User: How does a small protein grip a site made of exposed strand edges and greasy side chains, where backbone hydrogen bonds must compete with water? The target is a DUF4402 domain-containing protein from unclassified Gemmatimonadota.

Target: MATVGRKISGGSTSAALLLAMALFTHPLSAQKSSLAVTGGTITFPAPTAADYIAGFVNSTTGVTFTIDAQTGSSRTTTVSIRSTSASLGGTKVIGDLQWRRSDLATWNSITLTDAQIEQRIVVRNASNDPWSNTIFFRMILNWTTDAPGTYSASYQITLAQTVP

Starting minibinder: MEITINLPSMSDEDDGYFEFLKLAAKLYLIKELDAEIEDIKKINEYTEEELKELLEKAKDEIKEYFDDPEEALKMFEAVEKLTS

Backbone model:
Amino acid sequence: MATVGRKISGGSTSAALLLAMALFTHPLSAQKSSLAVTGGTITFPAPTAADYIAGFVNSTTGVTFTIDAQTGSSRTTTVSIRSTSASLGGTKVIGDLQWRRSDLATWNSITLTDAQIEQRIVVRNASNDPWSNTIFFRMILNWTTDAPGTYSASYQITLAQTVP
Amino acid sequence: MEITINLPSMSDEDDGYFEFLKLAAKLYLIKELDAEIEDIKKINEYTEEELKELLEKAKDEIKEYFDDPEEALKMFEAVEKLTS
Repeated sequence: MATVGRKISGGSTSAALLLAMALFTHPLSAQKSSLAVTGGTITFPAPTAADYIAGFVNSTTGVTFTIDAQTGSSRTTTVSIRSTSASLGGTKVIGDLQWRRSDLATWNSITLTDAQIEQRIVVRNASNDPWSNTIFFRMILNWTTDAPGTYSASYQITLAQTVP
Repeated sequence: MEITINLPSMSDEDDGYFEFLKLAAKLYLIKELDAEIEDIKKINEYTEEELKELLEKAKDEIKEYFDDPEEALKMFEAVEKLTS
């Protein structure tokens, strides 16, 4: 023992957690327009009997987008919405989630492909810059098929621009 | 971004769905079976499973009650008042 022995050293340093979080700073000024979204997390209230009679429950809050143009050149600017979830879960299809512009009466079922919310021509510092609108949601209730449980979906709002 | 709804069980503190089912069953008894008030009030004592069984058999008739949501709400309110 005193002449020959191996020693097993325990412990390893987690120095590999020194991340390359020397982060890539991307100059924001290279963007043509910015999109900001507030209120994007929506939790529906528990449905009442009146909601089941009506066949839907409304969200209590909406989601607001704001577009801030970054160039003096005109851009055709489209704001779109889509689900990134194929269903709400269980038997609820994604189309049970509906959206409406705050300034329009029409409800639209959300889909997996982009649906235009609104389109404008924007120019930095024009009277319509920045541009803002709000989307409200409702959930269709299917009293015969909806089981108890939590139903959820992810969605996104996107900005697309083209030269007019 | 995320959107969530929780549809709670009737056996818990939330009674919206259970209340709806009772009202729908009462309307069915009135409109389709011409039931007497004493029989309609018995719905108040039904279990969730008894209600679901009844309403599953009656769902085609009941769906027509919602063709006019404003009138449906008035009928549901009247039934609730008379039978609670």

Reply: The starting design pairs its first strand with target strands and rests its helices against a neighboring hydrophobic patch. All structures and binding outcomes here are computed, not measured. Substituted residues are always the binder's, and their contact partners the target's.

User: What's the verdict on M1G/I3V? M1 touches the target's V37, G40 and Y155 through I157; I3 nestles among I42, F44, L97, F137 and Y155.

Reply: Unfavorable: weaker predicted binding. Both keep their backbone hydrogen bonds, but glycine has no side chain and valine misses target F44 and F137. Lost hydrophobic burial may be responsible.

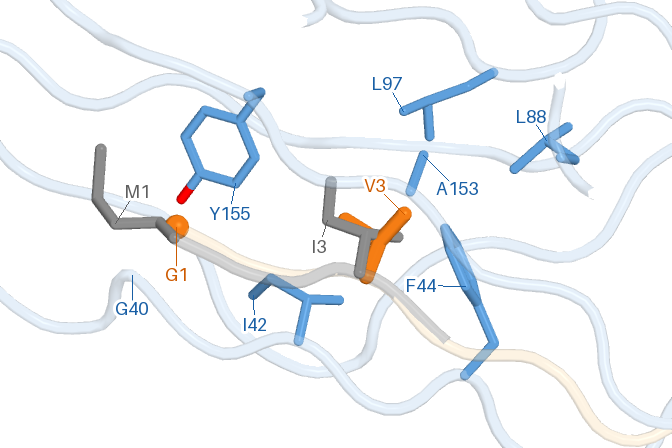
M1G/I3V near target I42, F44 and Y155, with old side chains gray, new ones orange and target residues blue. Each close-up shows one of several predicted models, with close polar atoms joined by dashes; some don't hold up in repeat predictions, and the text doesn't count them.

User: Is N6Y/I62V an upgrade? N6 hydrogen-bonds to target T150, and I62 touches W143.

Reply: Yes, a predicted upgrade, and it becomes the running best. Y6 lies against target G149, while V62 still reaches W143. A ring may suit the flat surface glycine offers, though neither substitution is isolated.

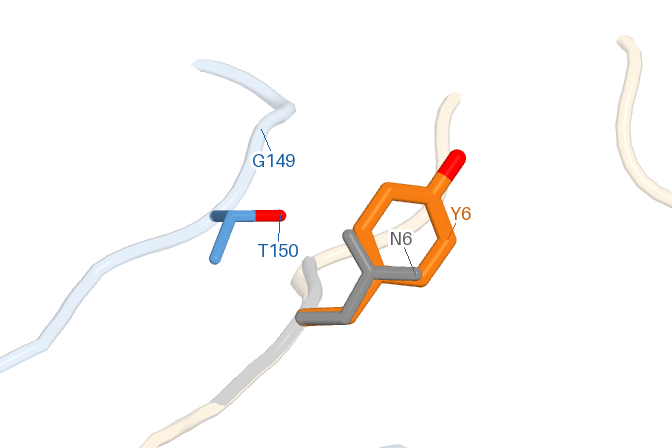
N6Y beside target G149 and T150.

User: Does M1Y/F20I improve binding, or is it a liability? M1 caps the strand, and F20 spans target A49, Y52, I53 and W143.

Reply: It's a large predicted liability. Y1 loses target Q156 and I157, I20 loses A49, and binder Y17 loses its hydrogen bond to W143. Isoleucine probably covers this patch less well than a broad ring.

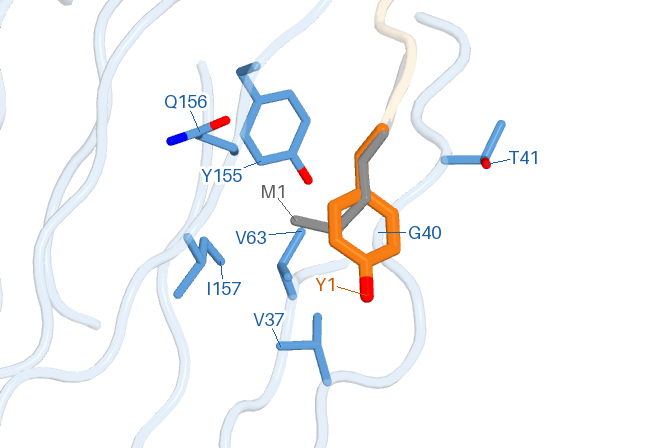
M1Y near target V37, G40 and Y155.

User: True or false: M1F/S9E/L55A would cost some binding. M1 again lies by target V37, S9 touches P148, and L55 grazes W143.

Reply: True, binding is lost in the prediction. F1 misses target Q156 and I157, while E9 and A55 keep the same partners. The contacts reveal no clear cause.

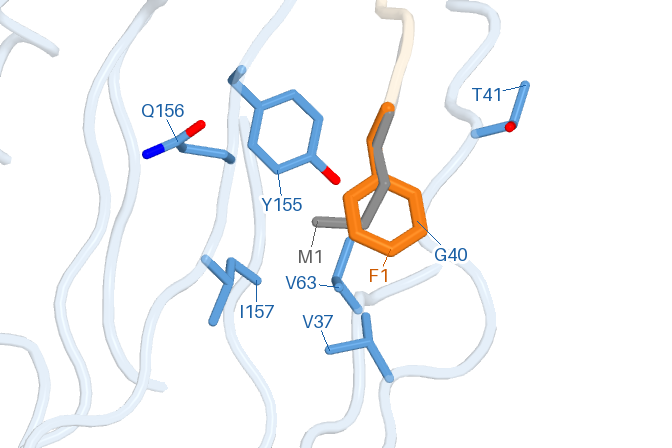
M1F near target V37, G40 and Y155.

User: Explain briefly how E19L/F20M changes binding. E19 brushes target A49, next to F20's patch.

Reply: It sharply erodes predicted binding. L19 settles against target A49, but M20 loses A49 and I53. Flexible methionine seems a poor replacement for the rigid ring.

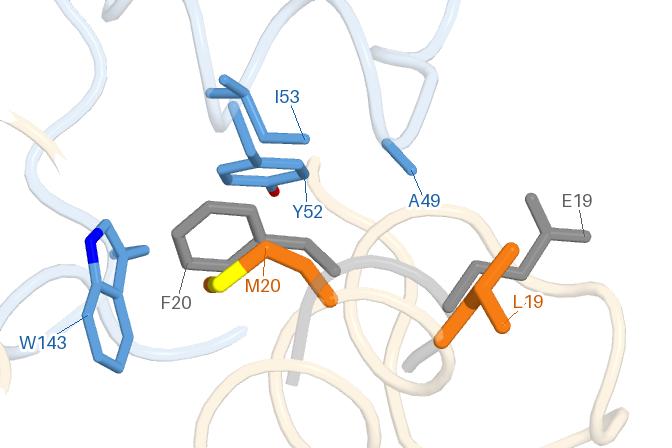
E19L/F20M with target A49, Y52, I53 and W143.

User: Does E19P/F20M, at those same contacts, give better affinity than the running best?

Reply: No, far poorer predicted affinity. P19 makes no lasting contact, and M20 only skims target A49. Proline may disturb the helix, but the shared substitution casts suspicion on F20M.

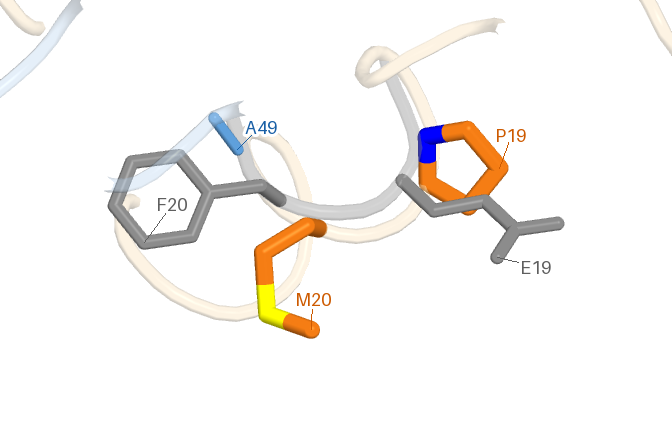
E19P/F20M near target A49, with the old binder overlaid on the new pose.

User: What's the verdict on M1G/L7I? M1 covers target V37, and L7 touches P47, D146 and Y151.

Reply: Indifferent: no real predicted change, so the running best stands. G1 keeps its backbone bond, and I7 trades target D146 for P148. Methionine looks dispensable, which points toward I3V in the first mutant.

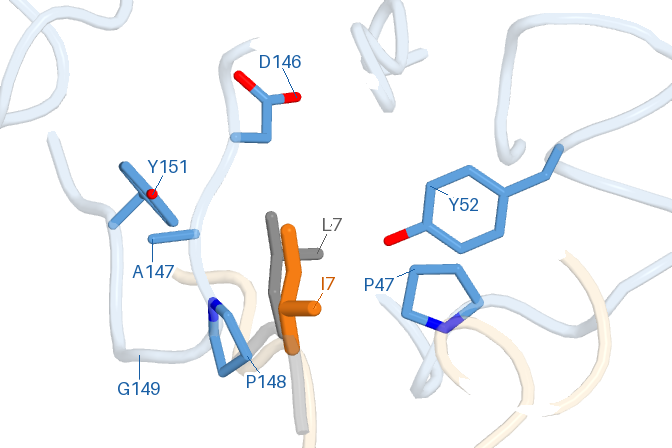
L7I among target P47, D146, P148 and Y151.

User: Is I3Y/I5K/Y17V an upgrade? I3 fills its hydrophobic pocket, I5 touches target F44, M139 and Y151, and Y17 contacts Y52 and W143, hydrogen-bonding to the latter's backbone.

Reply: No, a large predicted downgrade. The binder adopts a different pose: Y3 and K5 lose the original strand pairing, and V17 leaves target W143. Extra bulk and a charge probably fit the greasy groove badly.

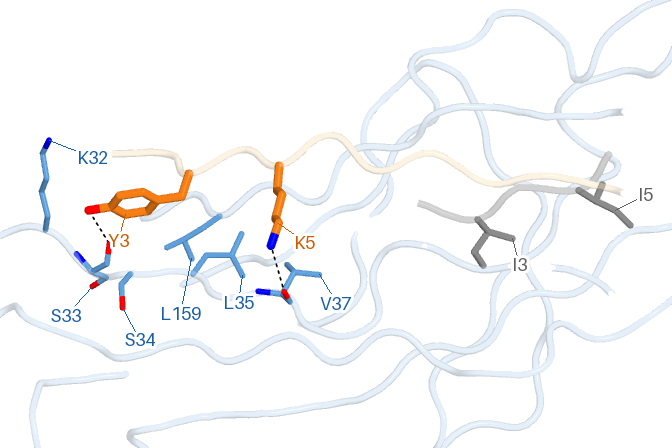
I3Y/I5K near target L35, V37 and L159, with the old binder overlaid on the new pose.

User: Does P8A/F20V/F66I help, or is it a liability? P8 grazes target P47 and P148, F20 spans its patch, and F66 touches I53.

Reply: It's a predicted liability. The pose shifts, with A8 pairing with target A153, formerly binder I3's partner. V20 and I66 both miss I53. Removing proline may let the strand slip register, though any of the three could contribute.

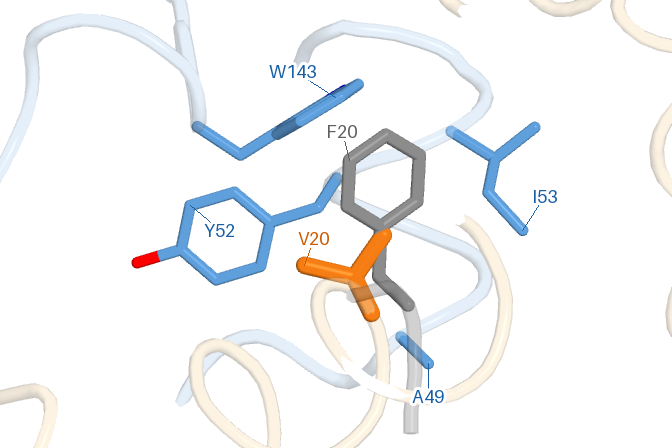
F20V with target A49, Y52, I53 and W143.

User: True or false: I5L/L7I would cost some binding. I5 touches target F44, M139 and Y151; L7 touches P47, D146 and Y151.

Reply: False; it gains predicted binding and becomes the running best. L5 contacts target F44, P47 and M139, while I7 meets P148 and Y151. Binder Y17 and F18 also reach P148. Since L7I was neutral alongside M1G, leucine's shape at position 5 may matter, alone or with I7.

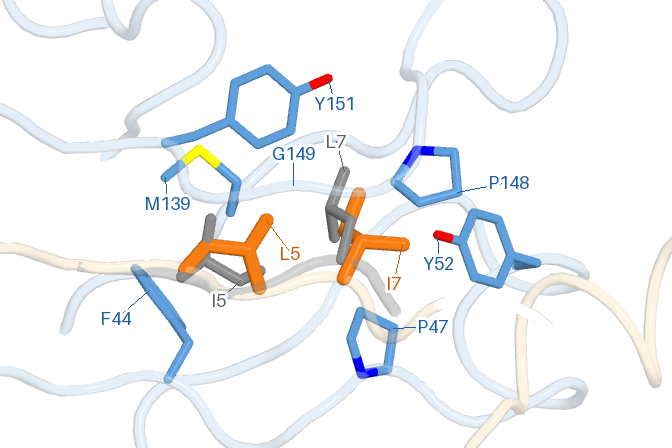
I5L/L7I among target F44, P47, M139, P148 and Y151.

User: How does M1G/E2I/F66L change binding? M1 covers target V37, E2 hydrogen-bonds to S154 and I42's backbone, and F66 touches I53.

Reply: It boosts predicted binding, and all three carry forward. I2 gives up target S154 but makes backbone bonds with G40 and I42, while L66 bridges I53 and W143. Isoleucine's preference for strands and leucine's fit are both plausible reasons.

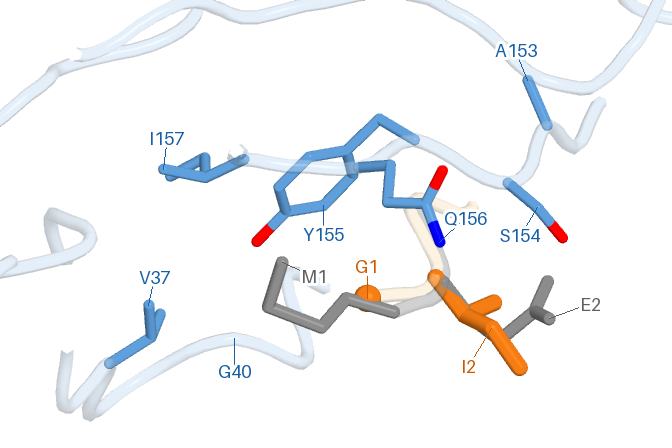
M1G/E2I near target G40, S154 and Y155.

User: Does L51A/L82E give better affinity than the running best? Neither leucine consistently touches the target.

Reply: No, poorer predicted affinity. The replacements make no lasting contact either, yet binder Y17 and F18 lose target P148, and E19 loses A49. The leucines may support the helical bundle.

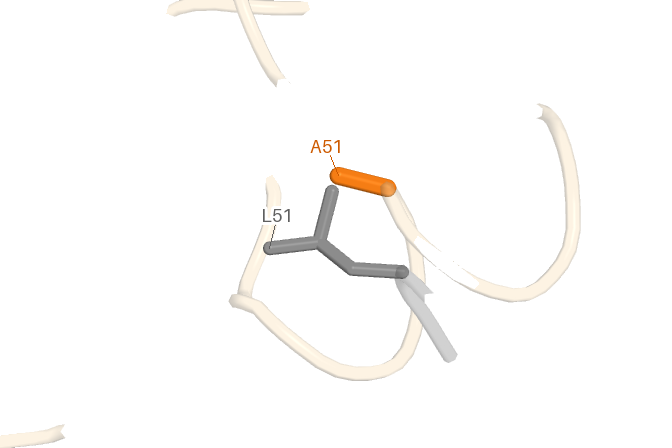
L51A, with no target residue close enough to draw.

User: What's the verdict on S9R/E13S? S9 brushes target P148; E13 has no regular partner.

Reply: Indifferent: no real predicted change, and it isn't kept. R9 leans on target P148, S13 stays free, and binder P8 loses A46. These loop positions seem tolerant.

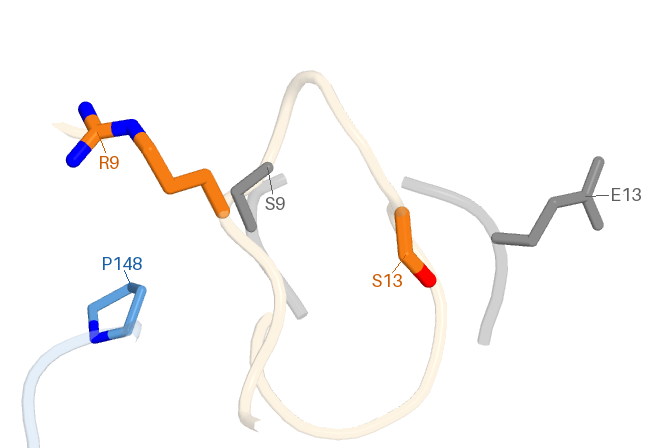
S9R/E13S near target P148.

User: Is P8N/G16E/K63H an upgrade? P8 touches target A46, G16 skims P47, T48, A49 and Y52, and K63 grazes W143 and T144.

Reply: No, a steep predicted downgrade. N8 loosens from target A46, although E16 touches T48 and hydrogen-bonds to A49's backbone, and H63 meets W143. Glutamate may crowd a tight approach, or the loop may need proline's rigidity.

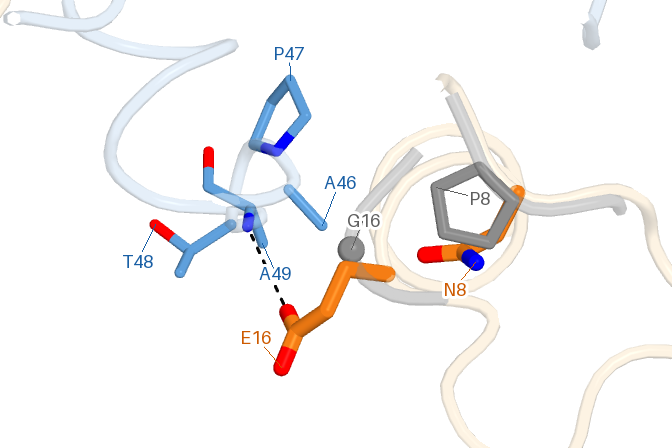
P8N/G16E beside target A46, P47, T48 and A49.

User: Does I3V/Y46W improve binding, or is it a liability? I3 reaches target F137 in its pocket; Y46 has no regular partner.

Reply: It's a predicted liability. W46 stays off the interface, and V3 again misses target F137. The repeat suggests valine underfills the pocket, though Y46W could act indirectly.

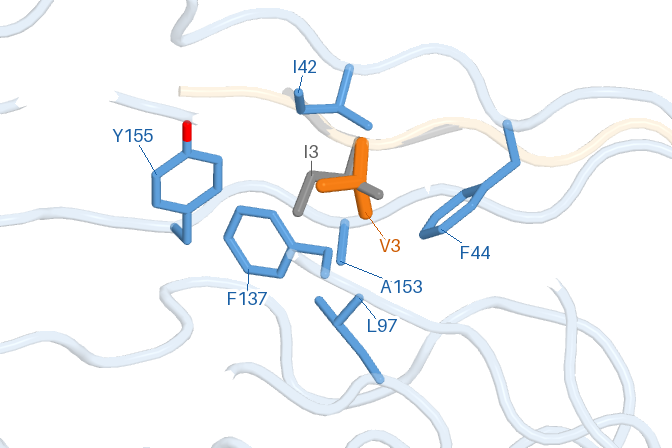
I3V among target I42, F44, L97, F137 and Y155.

User: True or false: I2K/F18M/F76P would cost some binding. I2 pairs with target G40 and I42, F18 touches P148, and F76 touches I53.

Reply: True, much predicted binding is lost. K2 keeps the pairing and P76 still meets target I53, but M18 leaves P148 and binder L21 loses W143. Proline may distort its helix, though the effects can't be separated.

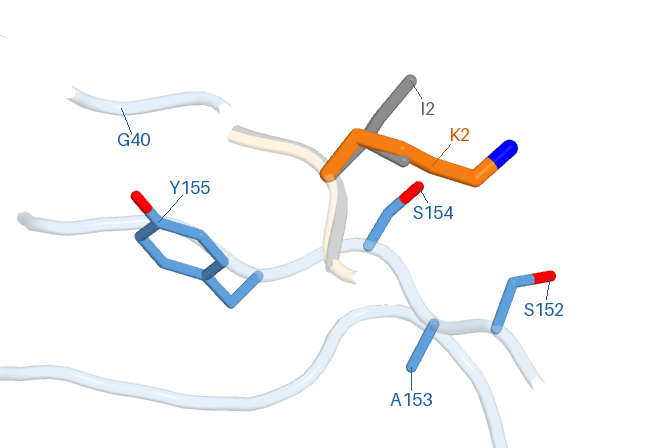
I2K near target G40 and S154.

User: Which design is best overall, and what does this target want?

Reply: The best carries M1G/E2I/I5L/N6Y/L7I/I62V/F66L. It is predicted to bind far better than the start, with a confidently modelled interface.

Final sequence: GIITLYIPSMSDEDDGYFEFLKLAAKLYLIKELDAEIEDIKKINEYTEEELKELLEKAKDEVKEYLDDPEEALKMFEAVEKLTS

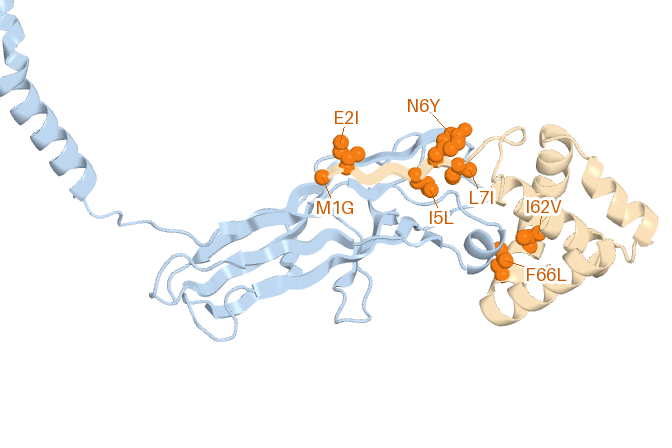
The final complex, target pale blue and binder pale orange, with side chains that differ from the start as orange spheres.

The predictions favor a binder strand hydrogen-bonded to target G40, I42 and F44 on one side and G149, Y151, A153 and Y155 on the other. Aliphatic side chains fill the groove: I3 reaching target F137, L5 against F44 and M139, and I7 against P148 and Y151. Binder position 1 needs no side chain, while I2 and Y6 each arrived in an improved mutant.

On the helices, the predictions favor aromatic Y17 and F20 against target Y52 and W143, with hydrophobic L21, V62, L66, L73 and F76 covering W143 and I53. Substitutions were mostly tested in groups, so the cautions are inferences: avoid shrinking binder I3, putting bulk or charge in the groove, replacing F20, P8 or G16, adding prolines to helices, and stripping leucines that may support the fold.